Q: How does a small binder grip a site that mixes oily side chains with acidic ones? The target is a bacterial 2-amino-4-hydroxy-6-hydroxymethyldihydropteridine diphosphokinase.

Target sequence: MHQAILLLGSNIFPAENIPTAIALLQEYCHVLSLSILWETLAVGNPGPNFLNIAVLVETERESEAFKWQIIRPIEDKMGRVRTSNKNAPRTIDIDIIIWDGQVTDSHVWTWAHIALPVSALAPQLVDPATGKSLQDIARELREESRAVPHPEFFGFQ

Starting minibinder, 63 residues: SKEEITEAFLKIMESIFRALVRYTKDYLEKGDEGDLEAFLRVFKLFVRLFEMAIENYKKLLAQ

Backbone model:
Amino acid sequence: MHQAILLLGSNIFPAENIPTAIALLQEYCHVLSLSILWETLAVGNPGPNFLNIAVLVETERESEAFKWQIIRPIEDKMGRVRTSNKNAPRTIDIDIIIWDGQVTDSHVWTWAHIALPVSALAPQLVDPATGKSLQDIARELREESRAVPHPEFFGFQ
Amino acid sequence: SKEEITEAFLKIMESIFRALVRYTKDYLEKGDEGDLEAFLRVFKLFVRLFEMAIENYKKLLAQ
């Protein structure tokens, strides 16, 4: 059994698309915990704000198998089911951030839309480059980013 | 205001319910290939999502 912290993101109907993706994850693995939802500004381009949530899952699959057999099919299904418009933005993104306690996406240390939700699930994880905990990093990034927490959504252990 | 908090709560409940209906439709379309045990695990997750939405609504009203 492996544990992974995933980052889910959406900027199209995220209030429906995020729980839809969590349901699909629960079908193929075990959802153990959720952060609250976080709203952040769209990076780089104009567009609606992204909503992000971190999800702790348990799976028998190895990380590459999990990505190609679980994550990709969910993203594809929600793209086809969600929109017939070929110009529509992203209905769902699912990224592996931490696998078996090891960081797989180093942007967790630097980008608020990753750090804030993930820190709820792994607050004591330490960046070896700075010696800072993810909890402390997330607090600093929140001050700078003006990210908006949405505790009315989700958040369970 | 109380009215705004209640309206947001009802929209949250509707969104979670729409996601459950969407998942249920996908399950039913599988017919005999559907895995009832998996469906029930997902349904239990949705019960948790509704419970949290109610708890958060109560916390917001108490402020």

A: It has to cover nonpolar surface without burying unpaired polar groups. Here two binder helices face a helical stretch of the target, from Ala15 to Glu27, and a phenylalanine-rich loop, from Pro151 to Phe156. All structures and outcomes are computed, and none is backed by experiment.

Q: The first candidate is R22A. What does the binder's Arg22 do?

A: It forms a salt bridge with target Glu16, hydrogen-bonds to Asn17 and touches Thr20, though it lies near the like-charged Arg82. With alanine, predicted binding is reduced. No reliable pose emerges, plausibly because a methyl group cannot supply those polar links.

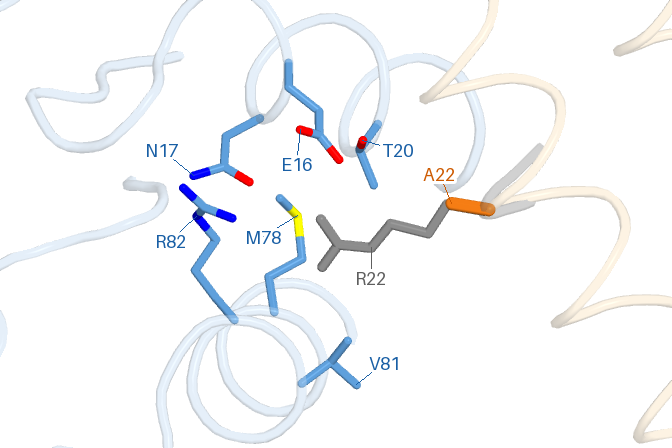
R22A overlaid on the earlier pose near Glu16, Asn17 and Arg82, with the old side chain gray, the new orange and target residues blue. These views use one predicted model apiece and draw its polar contacts as dashes; the text goes by what most predictions agree on, which may be fewer bonds.

Q: What about K30Y?

A: Lys30, on the first helix, pairs with target Glu27. The candidate is predicted to bind much worse and has no dependable placement. Losing the charge pair may be responsible, as may the ring's bulk.

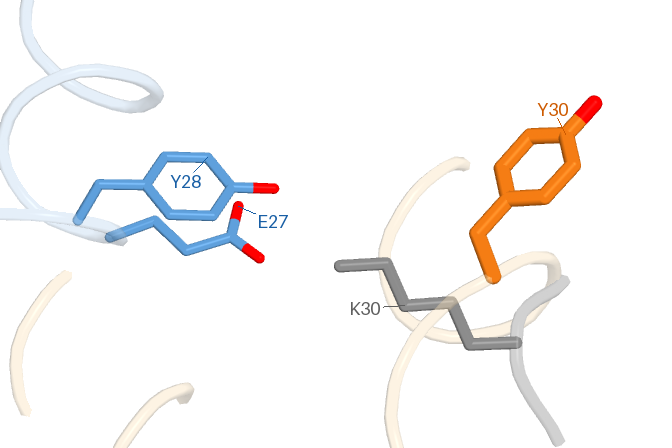
K30Y overlaid on the earlier pose, beside target Glu27 and Tyr28.

Q: And I12F with L60M?

A: Ile12 rests against target Glu152 and Phe153, while Leu60, on the second helix, only grazes Glu152. The pair underperforms in silico, leaving the pose uncertain. Phenylalanine may crowd the loop, but the two effects cannot be separated.

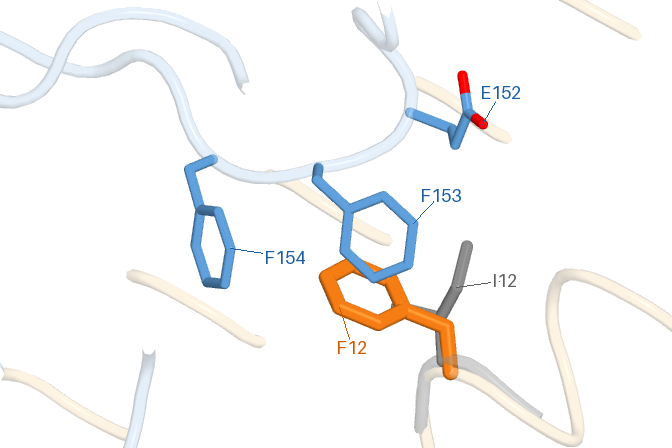
I12F overlaid on the earlier pose, near target Glu152, Phe153 and Phe154.

Q: How does V42I with L49Q fare?

A: Val42 meets target Ala23, Gln26 and Glu27, and Leu49 lies against Phe154. This candidate comes out far behind in the prediction, without a settled complex. A polar amide probably suits the aromatic patch poorly, though the larger isoleucine could contribute.

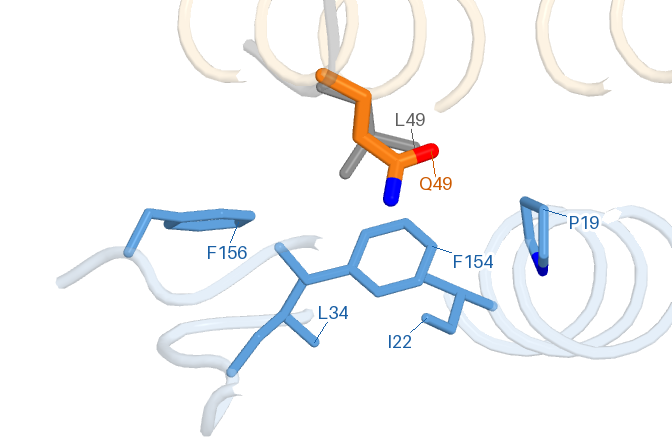
L49Q overlaid on the earlier pose, among target Pro19, Ile22, Phe154 and Phe156.

Q: Suppose R22A is combined with Y23F?

A: Besides Arg22's links around target Glu16, this involves Tyr23, which covers target Ala23, Leu24 and Glu27 and hydrogen-bonds to that glutamate. Predicted binding is sharply reduced, with no trustworthy pose. The drop exceeds that for R22A alone, suggesting that the tyrosine hydroxyl helps in this arrangement.

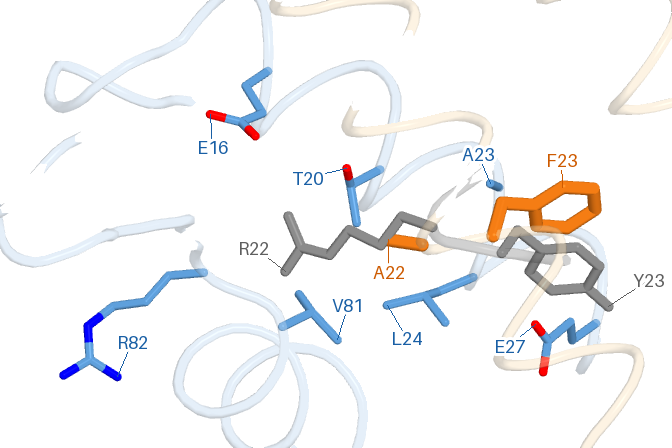
Y23F and R22A, with target Glu16, Thr20, Leu24 and Glu27.

Q: What does L49N do by itself?

A: It replaces the leucine that touches target Phe154, and the candidate underperforms badly in silico. Its placement is unresolved. As a lone replacement, it gives cleaner evidence that this position needs nonpolar bulk.

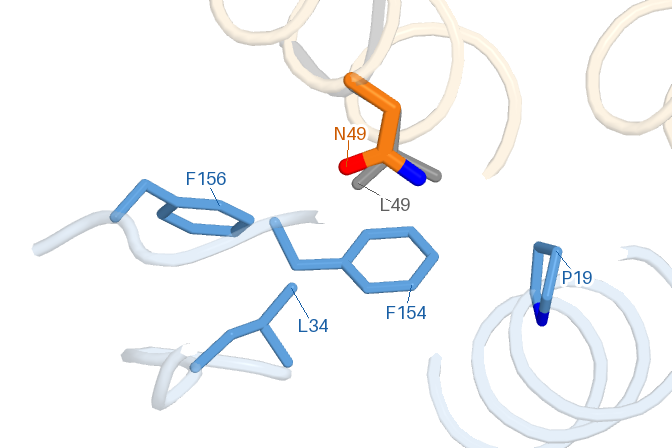
L49N overlaid on the earlier pose, near target Pro19, Phe154 and Phe156.

Q: And A8K?

A: Ala8, early in the first helix, has no consistent contact with the target. The candidate comes out ahead in the prediction and becomes the current lead. Lysine lies along target Glu152 and forms a salt bridge with it, likely gaining by reaching a charge that alanine cannot.

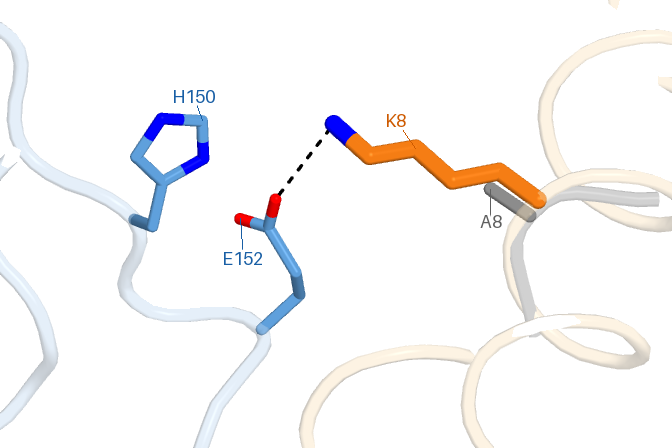
A8K beside target His150 and Glu152.

Q: What happens with A19K on that background?

A: Ala19 sits against target Pro19 and Thr20. With lysine, the design is predicted to bind far worse and finds no convincing position. There is probably too little room between the helices for a long, charged side chain.

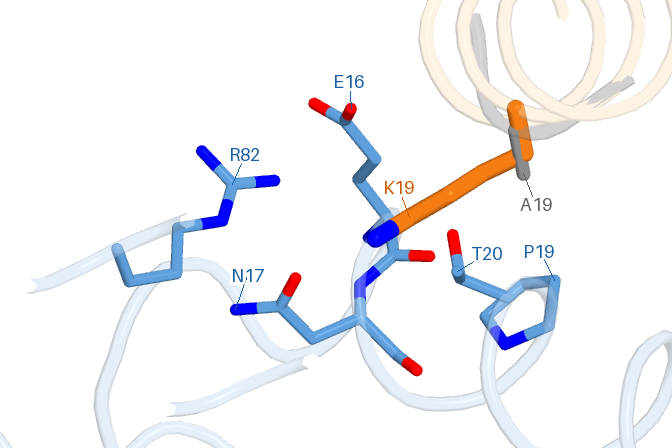
A19K overlaid on the earlier pose, near target Glu16, Pro19 and Thr20.

Q: How about R18N?

A: Arg18 leans on target Glu16 without a salt bridge. Predicted binding is greatly reduced, and the pose becomes unreliable. Asparagine offers less hydrocarbon surface and favors helices less, but one lost contact hardly explains so large a drop.

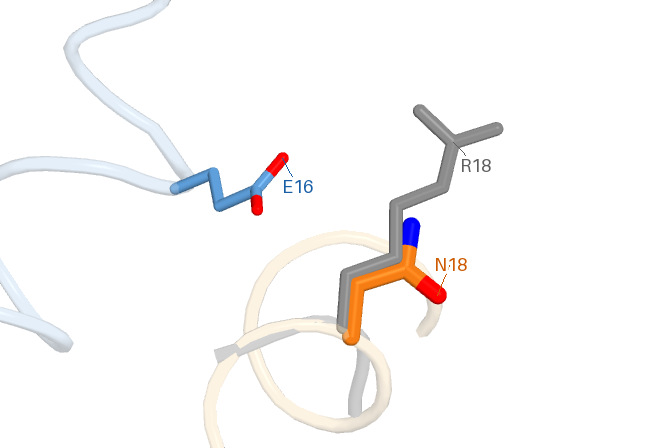
R18N overlaid on the earlier pose, next to target Glu16.

Q: What of A19G together with L45S?

A: Ala19 touches target Pro19 and Thr20, and Leu45, on the second helix, contacts Ile22, Gln26 and Phe156. The pair outperforms the current lead in silico and is carried forward.

The binder shifts. Gly19 just brushes target Glu16 and Thr20, while Ser45 nestles against Ala23 and Gln26, hydrogen-bonding to the Ala23 backbone and, through its own backbone, to Gln26. Binder Ile16 now reaches target Pro19, and Arg41 pairs with Glu27. In exchange, Lys8 loses its salt bridge, Arg22 leaves target Thr20, and Tyr23 leaves Ala23. Smaller side chains seem to allow a different seating, though neither replacement can be credited alone.

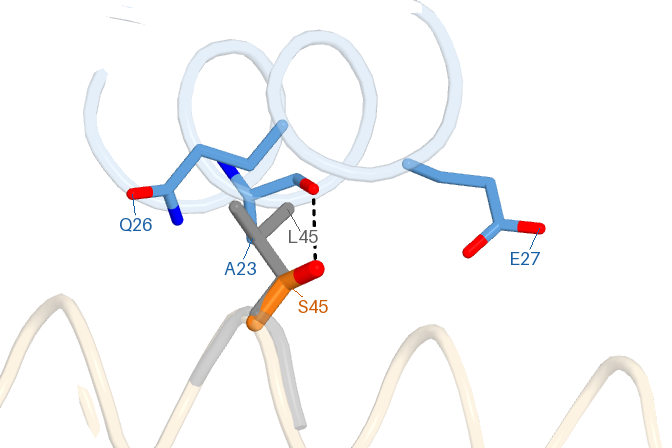
L45S with the old binder overlaid on the new pose, near target Ala23, Gln26 and Glu27.

Q: Where does I12V leave things?

A: Ile12 contacts target Glu152 and Phe153. With valine, predicted binding is improved, making this the current lead. Both contacts persist, and binder Met52 gains one with target Phe154. Removing one carbon may let the loop settle closer, consistent with possible crowding by phenylalanine earlier.

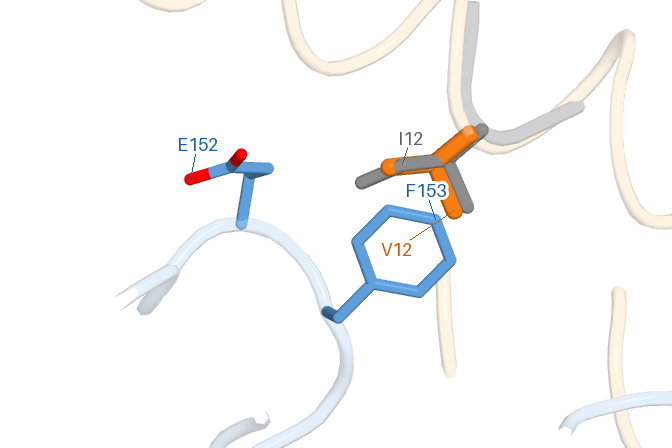
I12V against target Glu152 and Phe153.

Q: And R18I with S45H?

A: Arg18 lies on target Glu16, and Ser45 hydrogen-bonds to Ala23 and Gln26. This candidate is predicted to bind better and takes over as the current lead.

Ile18 keeps the Glu16 contact, suggesting that hydrocarbon surface matters more than charge there. His45 spans target Ala23, Gln26 and Glu27, retains the backbone bond to Gln26, and hydrogen-bonds to both the side chain and backbone of Glu27. Binder Ser15 gains a hydrogen bond to target Glu16, while Arg22 gives up that salt bridge and touches Phe13. Arg48 and Leu49 lose contact with target Gln26 and Ala23, respectively. Histidine's polar network is a plausible benefit, but its share is not isolated.

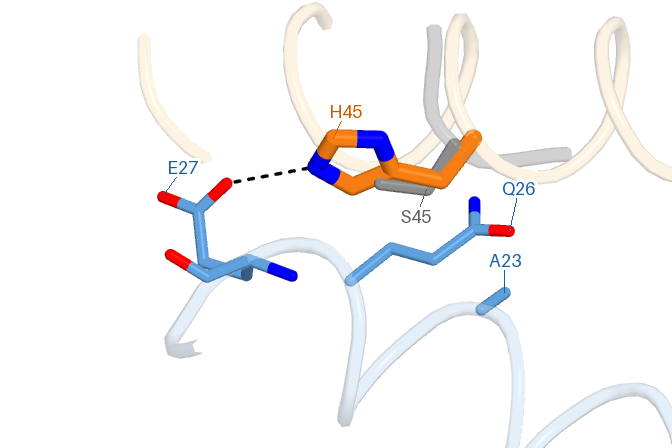
S45H alongside target Ala23, Gln26 and Glu27.

Q: What if G19A and H45L restore those two starting residues?

A: Gly19 skims target Glu16 and Thr20, and His45 bonds to Gln26 and Glu27. The candidate comes out behind in the prediction. The pose moves, with Ala19 on target Pro19 and Thr20, and Leu45 on Ile22 and Gln26. Binder Arg22 and Tyr23 recover hydrogen bonds to target Asn17 and Glu27, but Ser15 loses Glu16 and Ile16 loses Pro19. The recovered bonds apparently do not repay these losses and that of the histidine network.

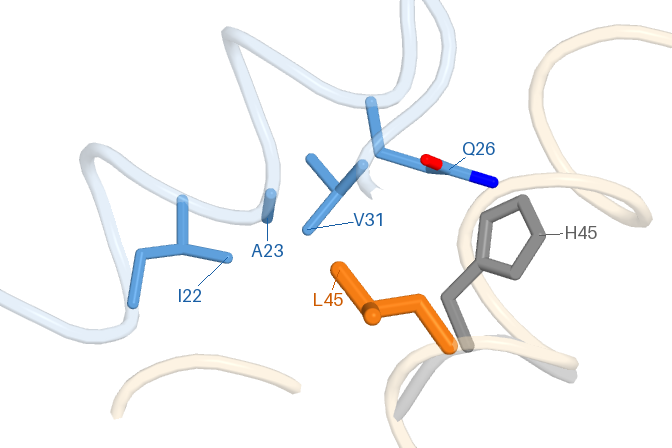
H45L with the old binder overlaid on the new pose, near target Ile22, Ala23 and Gln26.

Q: And H45L paired with K8S?

A: His45 holds target Gln26 and Glu27, while Lys8 still rests on Glu152. Predicted binding is much reduced, with no clear docking position. Weakening two separate parts of the interface may be the cause, but the blame cannot be divided.

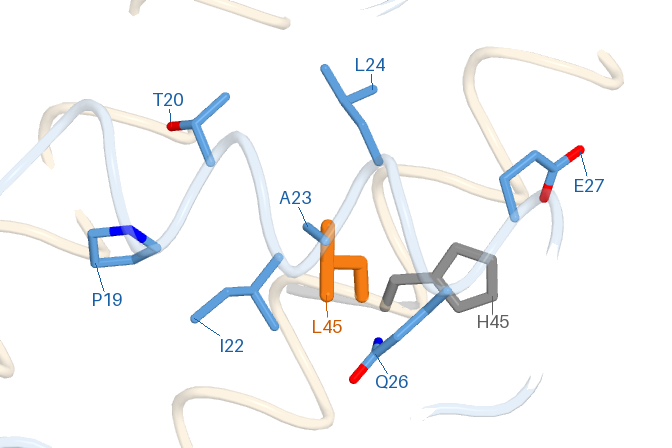
H45L overlaid on the earlier pose, near target Ala23, Gln26 and Glu27.

Q: How does M52Q compare?

A: Met52 lies across target Phe154 and Phe156. Glutamine underperforms heavily in silico, and the complex is poorly defined. Its length is similar, so the likely problem is polarity against aromatic rings, as at position 49.

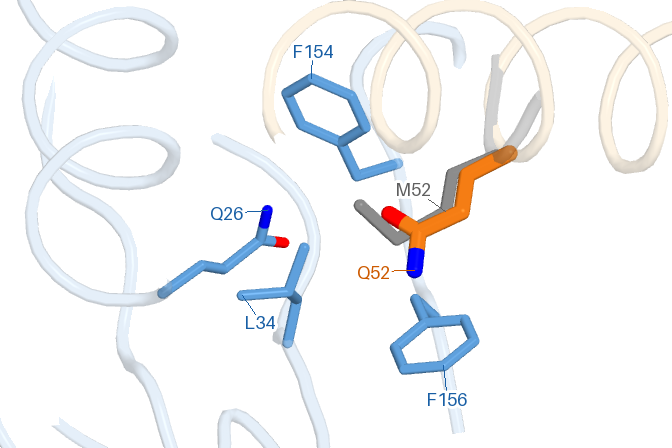
M52Q overlaid on the earlier pose, near target Leu34, Phe154 and Phe156.

Q: What about S15I with F46T?

A: Ser15 touches target Ala15 and hydrogen-bonds to Glu16, and Phe46 covers Thr20 and Ala23. The pair is predicted to bind far worse, with no credible pose. Isoleucine removes a hydroxyl and adds bulk, while threonine gives up a broad ring. Either could account for it.

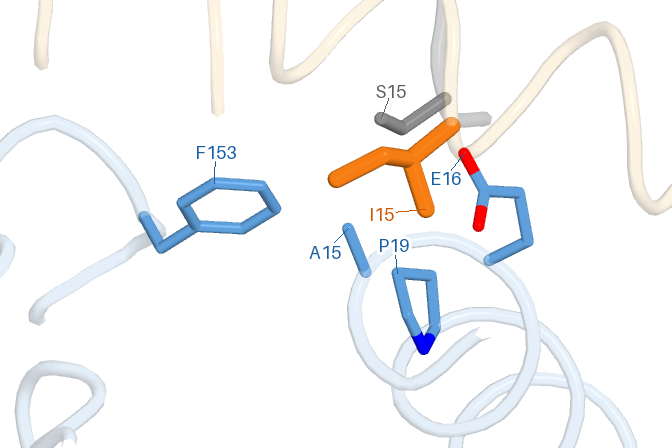
S15I overlaid on the earlier pose, near target Ala15, Glu16, Pro19 and Phe153.

Q: Which design is best overall?

A: The one carrying A8K, I12V, R18I, A19G and L45H, the last reached by way of serine. It is predicted to bind far better than the start, with a confidently modelled interface.

Final sequence: SKEEITEKFLKVMESIFIGLVRYTKDYLEKGDEGDLEAFLRVFKHFVRLFEMAIENYKKLLAQ

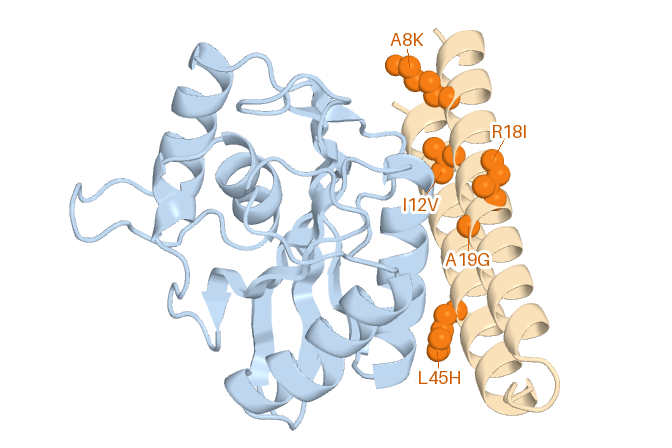
The final complex, with the target pale blue, the binder pale orange and side chains that differ from the start as orange spheres.

Q: So what does this target want from a binder?

A: The predictions favor nonpolar side chains against its phenylalanine loop: binder Leu49 and Met52 at target Phe154 and Phe156, and a compact Val12 at Phe153. Nearby, they favor lysine at position 8, long enough to reach target Glu152, and Asn56 bonds to the loop's backbone throughout the move from start to finish.

Along the target helix, the favored design combines a tiny residue at binder position 19 with nonpolar cover from Ile16, Ile18 and Phe46. Its polar partners are Ser15 for target Glu16, and Arg41 and His45 for Glu27, although evidence for these comes from contacts and paired replacements.

The predictions disfavor amides at binder positions 18, 49 and 52, and a long charged residue at 19. Removing Arg22 or Lys30 also scores poorly in the starting arrangement, but salt bridges change as the binder shifts, so each needs judging in its current pose.